Changing a minibinder against a DUF6438 domain-containing protein

The target is a DUF6438 domain-containing protein from a Flavobacteriales bacterium.

Target sequence: MNKLFLILFSILLSCGLTKKANTSEIEFIISLQRTACFGTCPIYKIEIFSDGSGIYTGTRFVENIGITKFSLSETQLNLILTKAEAIGFTSMKEEYSEPISDLPTTFIQIKDKRIRDYTGAPKTLKNLENLIDQLYQKAIKQ

Starting binder: QEEEEKKKAKDFISFLIDFFIDNGLFLDFLDEYEKNGLYFYDDDGNKIRFSPDNFSYEQYLKFRDYFKKQFKDDPQFREYFDQ

In silico complex, binder last:
């Protein structure tokens, strides 16, 4: 019995296990991806992490080609999350697709919910996508 | 309920974001918000500040009523409050 407690004490001193439980986790939380169409539609992806760090990847028909890192303030990140909650993003369909051809598809993800937005989505979803566009465009011009 | 109150506040904030974007005011609003936080002026001209991350429902109502008064003739505001 006493030897088992000595082993546990050694482990705690060596590993520091309890201290790591408080380590902040930086995780992916938001993406917006605009895909090709038959025209000159901008093709890019935005990825935003929980600490506000972001990655813009411009592919075609955009002002900035390639990878650009940016950062959103906590205030800006919270505006996206608040608007997503207000519009009921998690309760929306996973896909909005009416039989219309030649339009670009947008993928938007917040946490565990991903939506394929082709056509017929609520205006509130389009407004959320526009908010994300406004914030990343401001951030990469700084 | 507290959850319903938080939802009403978030609905108004979402509406206000859209209103400012639609009217070309969003970047000016964002710059002011980041510098000075959220605020409004009461009827006596006092600046009332609050945080969107930590505010009471009473503060939300005063903030809402300030904007409702400022934009009382705006069709977008009228439509929002007619719901």
């Amino acid at each position: 019995m006493n030897k088992l407690f000595l082993i546990l004490f050694s482990i705690l001193l060596s590993c520091g296990l309890t201290k790591k439980a408080n380590t902040s986790e930086i995780e992916f939380i938001i993406s917006l991806q605009r895909t090709a169409c038959f025209g000159t539609c901008p093709i890019y992806k935005i990825e935003i992490f929980s600490d506000g760090s972001g990655i813009y990847t411009g592919t075609r028909f955009v002002e900035n080609i390639g990878i650009t890192k940016f950062s959103l303030s906590e205030t800006q990140l919270n505006l996206i999350l608040t608007k997503a909650e207000a519009i009921g993003f998690t309760s929306m369909k996973e896909e909005y697709s009416e039989p219309i051809s030649d339009l670009p598809t947008t993928f938007i993800q917040i946490k565990d919910k991903r939506i394929r937005d082709y056509t017929g989505a609520p205006k509130t979803l389009k407004n959320l996508e526009n908010l994300i566009d406004q914030l990343y465009q401001k951030a990469i011009k700084q | 309920q507290e959850e319903e109150e938080k939802k009403k506040a978030k609905d108004f904030i979402s509406f206000l974001i859209d209103f400012f974007i639609d009217n070309g005011l969003f970047l000016d609003f964002l710059d002011e918000y980041e510098k000075n936080g959220l605020y409004f002026y009461d009827d006596d001209g006092n600046k009332i500040r609050f945080s969107p991350d930590n505010f009471s429902y009473e503060q939300y109502l005063k903030f809402r009523d300030y904007f409702k008064k400022q934009f009382k003739d705006d069709p977008q505001f009228r439509e929002y409050f007619d719901q």

Every structure here is computed, and every verdict on binding comes from a prediction rather than a measurement.

1. Problem: The starting binder is the first parent, meaning the best design so far. Its D18, in helix 1, forms a salt bridge with target K83 and hydrogen-bonds to and rests against target N127. What does D18N do? Solution: Predicted affinity falls sharply, and the model cannot place the binder reliably. Asparagine keeps the shape but drops the charge, which suggests that the salt bridge matters.

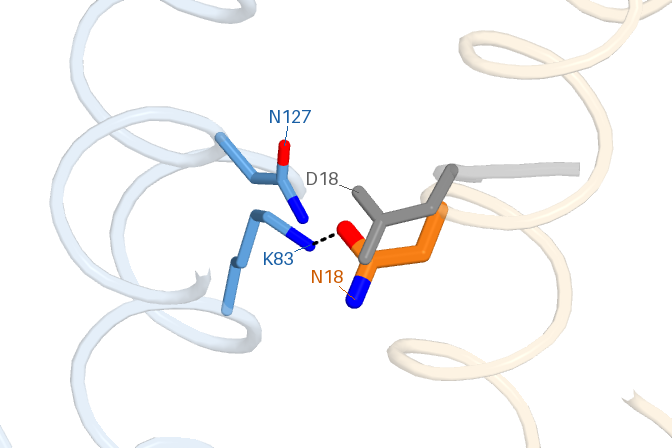
D18N beside target K83 and N127, with the old side chain gray, the new one orange and target residues blue. These views use one predicted model apiece and draw its polar contacts as dashes; the description keeps to bonds found in a majority of the models.

2. Problem: What about Y33K, in helix 2, where the tyrosine lies against target T75? Solution: The modelled interaction gets much weaker, leaving no dependable pose. A flexible, charged lysine is probably a poor substitute for the ring's broad packing surface.

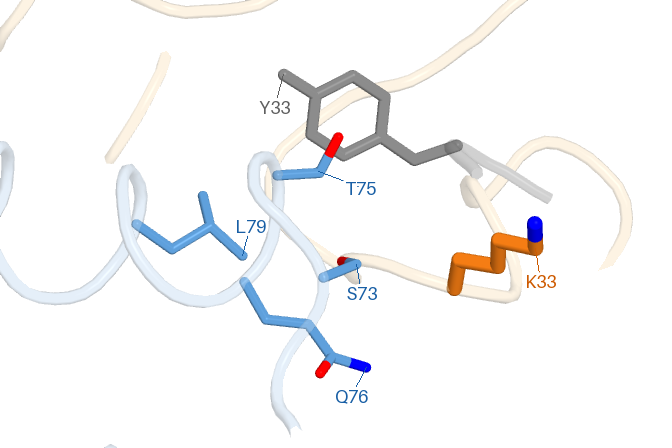
Y33K laid onto the parent's pose, with target S73, T75, Q76 and L79.

3. Problem: Binder E34 hydrogen-bonds to target S73 and Q76 and sits against T75 and Q76. How does E34Y fare? Solution: It is predicted to weaken binding greatly. Tyrosine only grazes T75 and Q76, the pose moves, and binder L30 leaves Q76. New packing elsewhere apparently cannot make up for the carboxylate's hydrogen bonds.

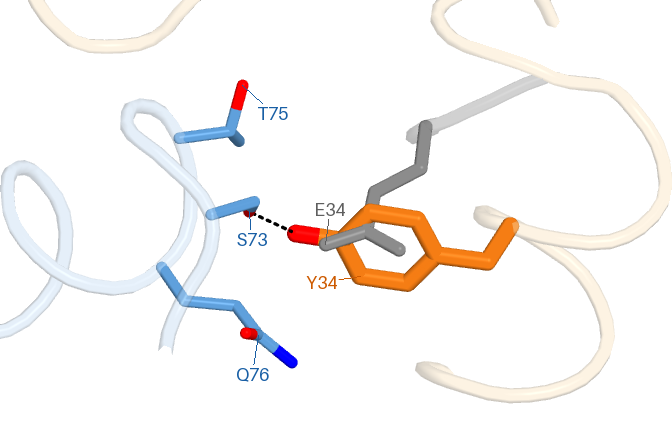
E34Y with target S73, T75 and Q76.

4. Problem: Binder D31 forms a salt bridge with target K138. What follows from the longer acid of D31E? Solution: Predicted affinity is essentially unchanged, so the parent stays. The pose shifts and E31 finds no lasting partner, suggesting that this bridge contributes little.

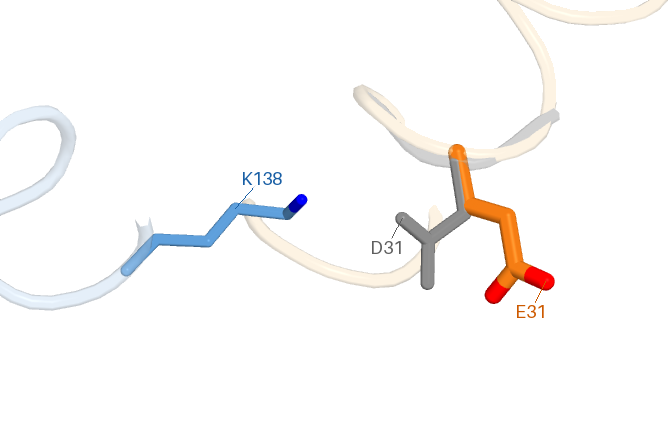
D31E with target K138.

5. Problem: In helix 1, K10 lies against target T82 and E85 and forms a salt bridge with the latter. What is the effect of K10I? Solution: The modelled interaction gets stronger, and this design becomes the parent. Isoleucine touches T82, E85 and now A86, while binder K6 takes over the bridge to E85 in a shifted pose. The likely benefit is added nonpolar packing with the charge pairing preserved.

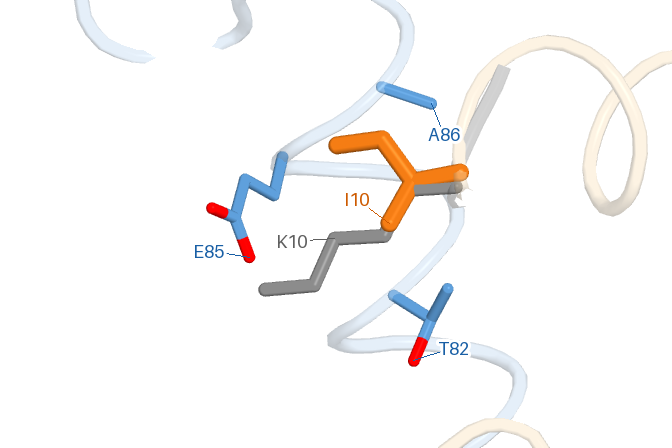
K10I with target T82, E85 and A86.

6. Problem: Binder L30 nestles against target Q76 and K138. What happens with L30R? Solution: Predicted affinity drops steeply, and no trustworthy pose emerges. Arginine replaces a compact hydrophobic group with a long, positive one next to K138, which may upset both packing and charge.

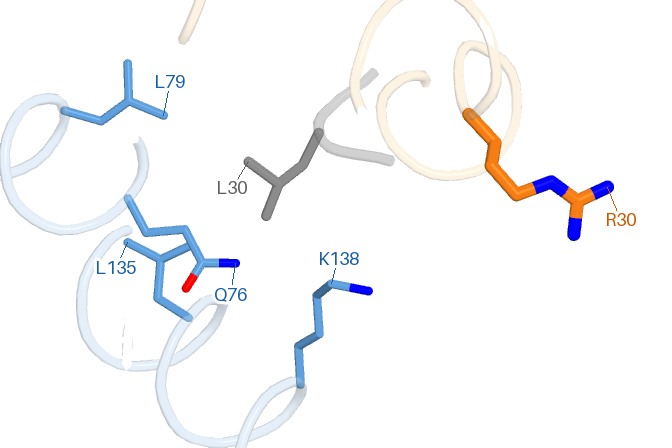
L30R laid onto the parent's pose, with target Q76, L79, L135 and K138.

7. Problem: How does D18H affect the position that pairs with target K83 and N127? Solution: This change is predicted to weaken binding severely, and the binder's placement becomes uncertain. Histidine, like asparagine, can hydrogen-bond but lacks a negative charge, again pointing to a need for the acid.

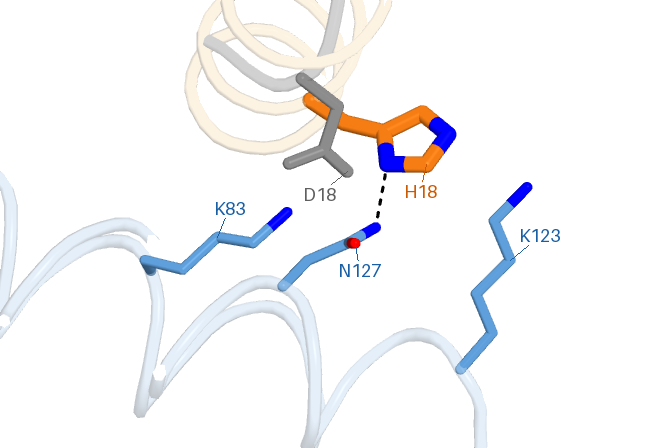
D18H with target K83, K123 and N127.

8. Problem: What does L30D make of the leucine's place against target Q76 and K138? Solution: Predicted affinity falls. Aspartate forms no stable contact, even with K138. As the pose shifts, binder I17 and I21 gain packing, but K6 and I10 lose target E85, and K7 loses a hydrogen bond to target A86. With either charge unfavorable, hydrophobic packing looks like the real requirement.

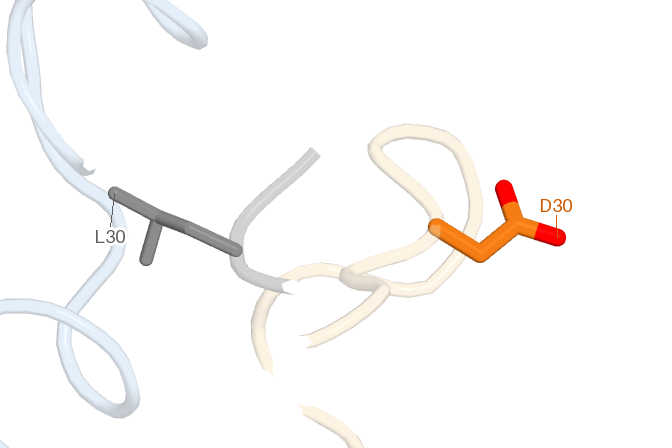
L30D, with the parent laid onto the new pose and no target residue near enough to draw.

9. Problem: Binder P52 sits in a loop and has no consistent contact with the target. Does P52D matter? Solution: The modelled interaction gets weaker. Aspartate has no regular partner either, yet the binder adopts a different pose. The contacts do not explain why.

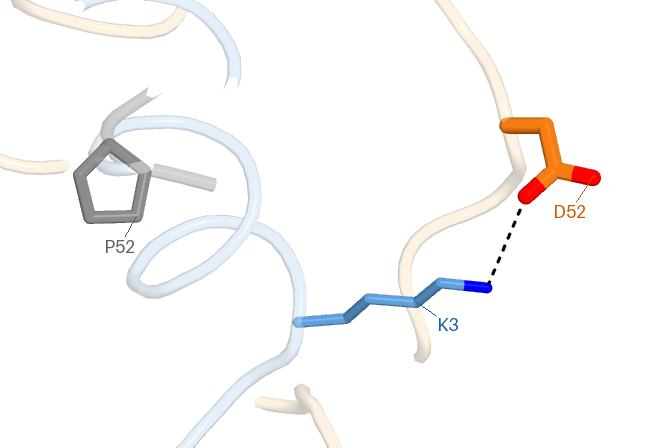
P52D with target K3, the parent laid onto the new pose.

10. Problem: Binder K7 hydrogen-bonds to the backbone of target A86. What comes of K7F? Solution: Predicted affinity holds about level, and the change is not kept. Phenylalanine leans on A86 in a shifted pose, so packing seems to be a fair trade for the hydrogen bond.

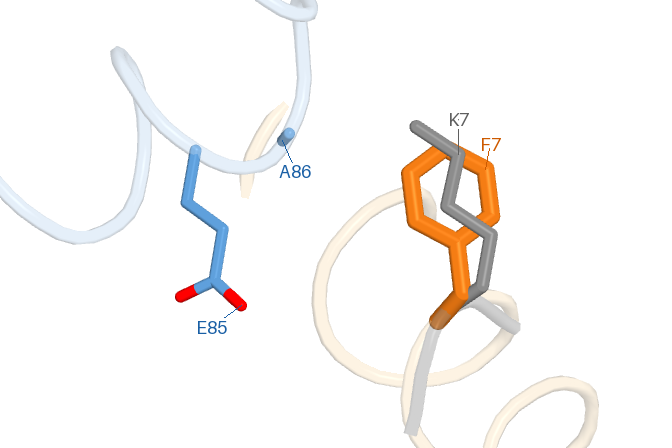
K7F with target E85 and A86.

11. Problem: The parent's I10 covers target T82, E85 and A86. How does I10A compare? Solution: Trimming the side chain is predicted to weaken binding. Alanine reaches only A86, suggesting that isoleucine's advantage lies in nonpolar bulk that spans this patch.

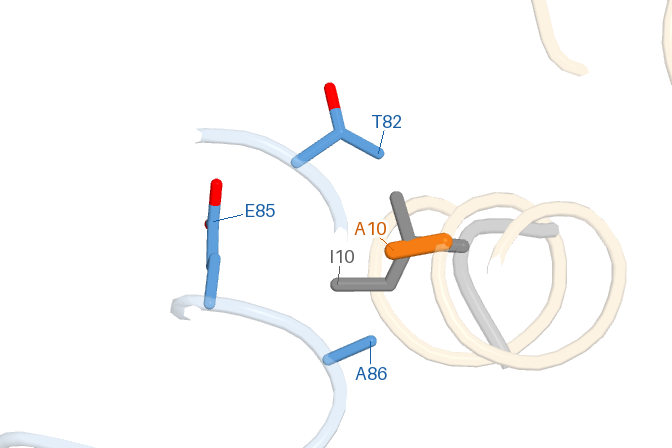
I10A with target T82, E85 and A86.

12. Problem: In the current parent, E34 hydrogen-bonds to target S73 and rests on Q76. Where does E34R lead? Solution: Predicted affinity falls a long way. The binder takes a different pose, in which arginine has no persistent contact. Taken with the tyrosine result, this suggests that these polar partners suit glutamate's size and its ability to accept hydrogen bonds.

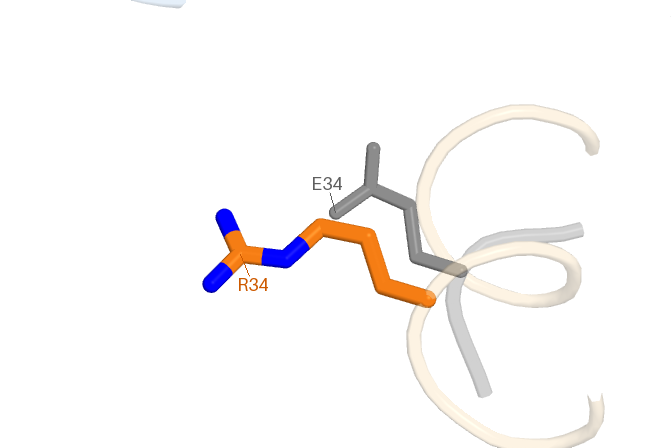
E34R, with the parent laid onto the new pose and no target residue near enough to draw.

13. Problem: What does P52L do at the loop proline, which makes no steady contact? Solution: Predicted affinity rises sharply, and this design, carrying K10I/P52L, becomes the parent. Leucine only brushes target T75 and L79, but neighboring binder D53 gains a hydrogen bond to T75. Since aspartate at position 52 is unfavorable, removing proline is not enough. A hydrophobic side chain may help seat the loop, though such light contact only partly explains the gain.

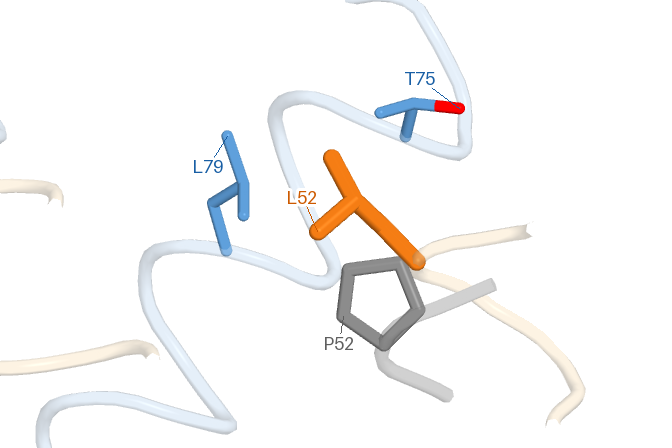
P52L with target T75 and L79.

14. Problem: Binder I21, in helix 1, presses against target L131 and Q134. What is the result of I21M? Solution: The modelled interaction gets weaker. Methionine keeps both partners and adds target N127 and N130, and helix 2 gains some packing. However, binder K6 loses its bridge to target E85, and I10 leaves T82 and E85. The longer side chain may gain its reach by loosening the other end of helix 1.

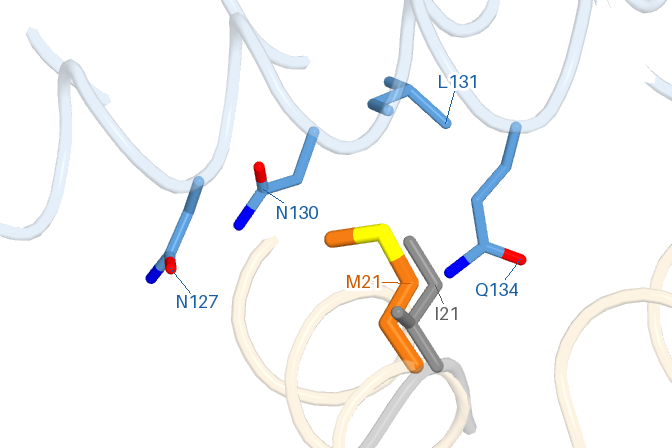
I21M with target N127, N130, L131 and Q134.

15. Problem: In helix 2, L27 lies against target K138. How does L27Q turn out? Solution: It is predicted to weaken binding substantially. Glutamine still touches K138 and hydrogen-bonds to both it and target Q134. But the pose shifts, separating binder K6 from E85, I17 from L79 and D53 from T75. The new hydrogen bonds seem to come at the expense of the wider fit.

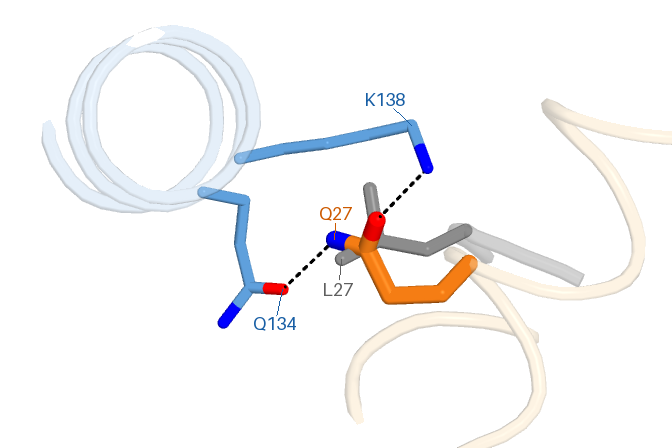
L27Q with target Q134 and K138, the parent laid onto the new pose.

16. Problem: What does L30S do to the leucine's packing against target Q76 and K138? Solution: Predicted affinity falls heavily. Serine hardly reaches either residue. Despite gains elsewhere, including a bridge from binder D22 to target K123, binder K6, K7 and I21 lose their holds on E85, A86 and Q134, respectively. An uncharged polar residue thus joins the charged ones in suggesting that this spot needs hydrophobic bulk.

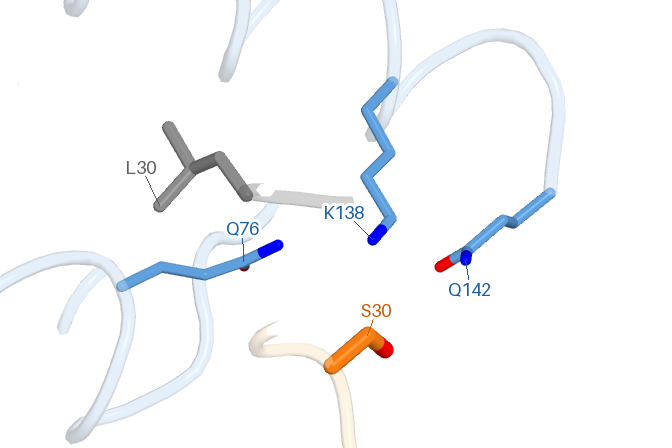
L30S with target Q76, K138 and Q142, the parent laid onto the new pose.

The best design overall is design 13, K10I/P52L. It is predicted to bind much more strongly than the starting binder, and its interface is modelled with confidence.

Final binder: QEEEEKKKAIDFISFLIDFFIDNGLFLDFLDEYEKNGLYFYDDDGNKIRFSLDNFSYEQYLKFRDYFKKQFKDDPQFREYFDQ

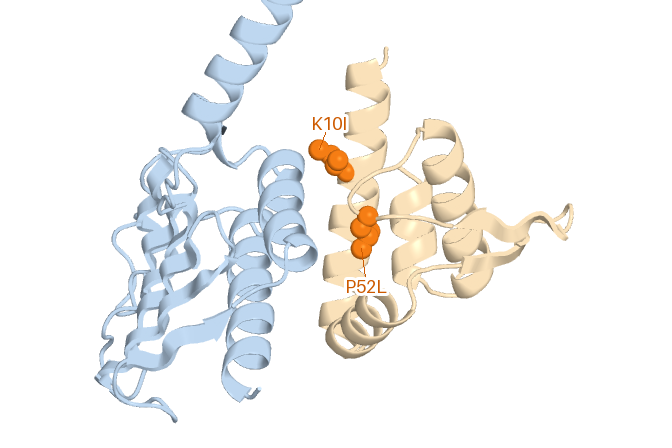
The final complex, with the target pale blue, the binder pale orange and the changed side chains as orange spheres.

What does this target want? The predictions favor hydrophobic packing on its helices, flanked by well-placed acids. Binder I10 spans target T82, E85 and A86, I21 meets L131 and Q134, L27 and L30 lie against K138, and Y33 covers T75. Binder I17 and F26 also contact target L79 and L131, and S14 hydrogen-bonds to K83, though these positions are untested.

On the polar side, the predictions favor aspartate at binder position 18, facing target K83 and N127, and glutamate at 34, facing S73 and Q76. In the loop, they favor leucine at 52, with D53 hydrogen-bonding to target T75 and N78. Positions 7 and 31 each tolerate the change tried.

The models argue against removing either key acid, putting polar or charged residues at 27 or 30, lysine at 33 or aspartate at 52, shrinking I10 and lengthening I21. Extra local contacts are not favored when they cost the binder its fit elsewhere.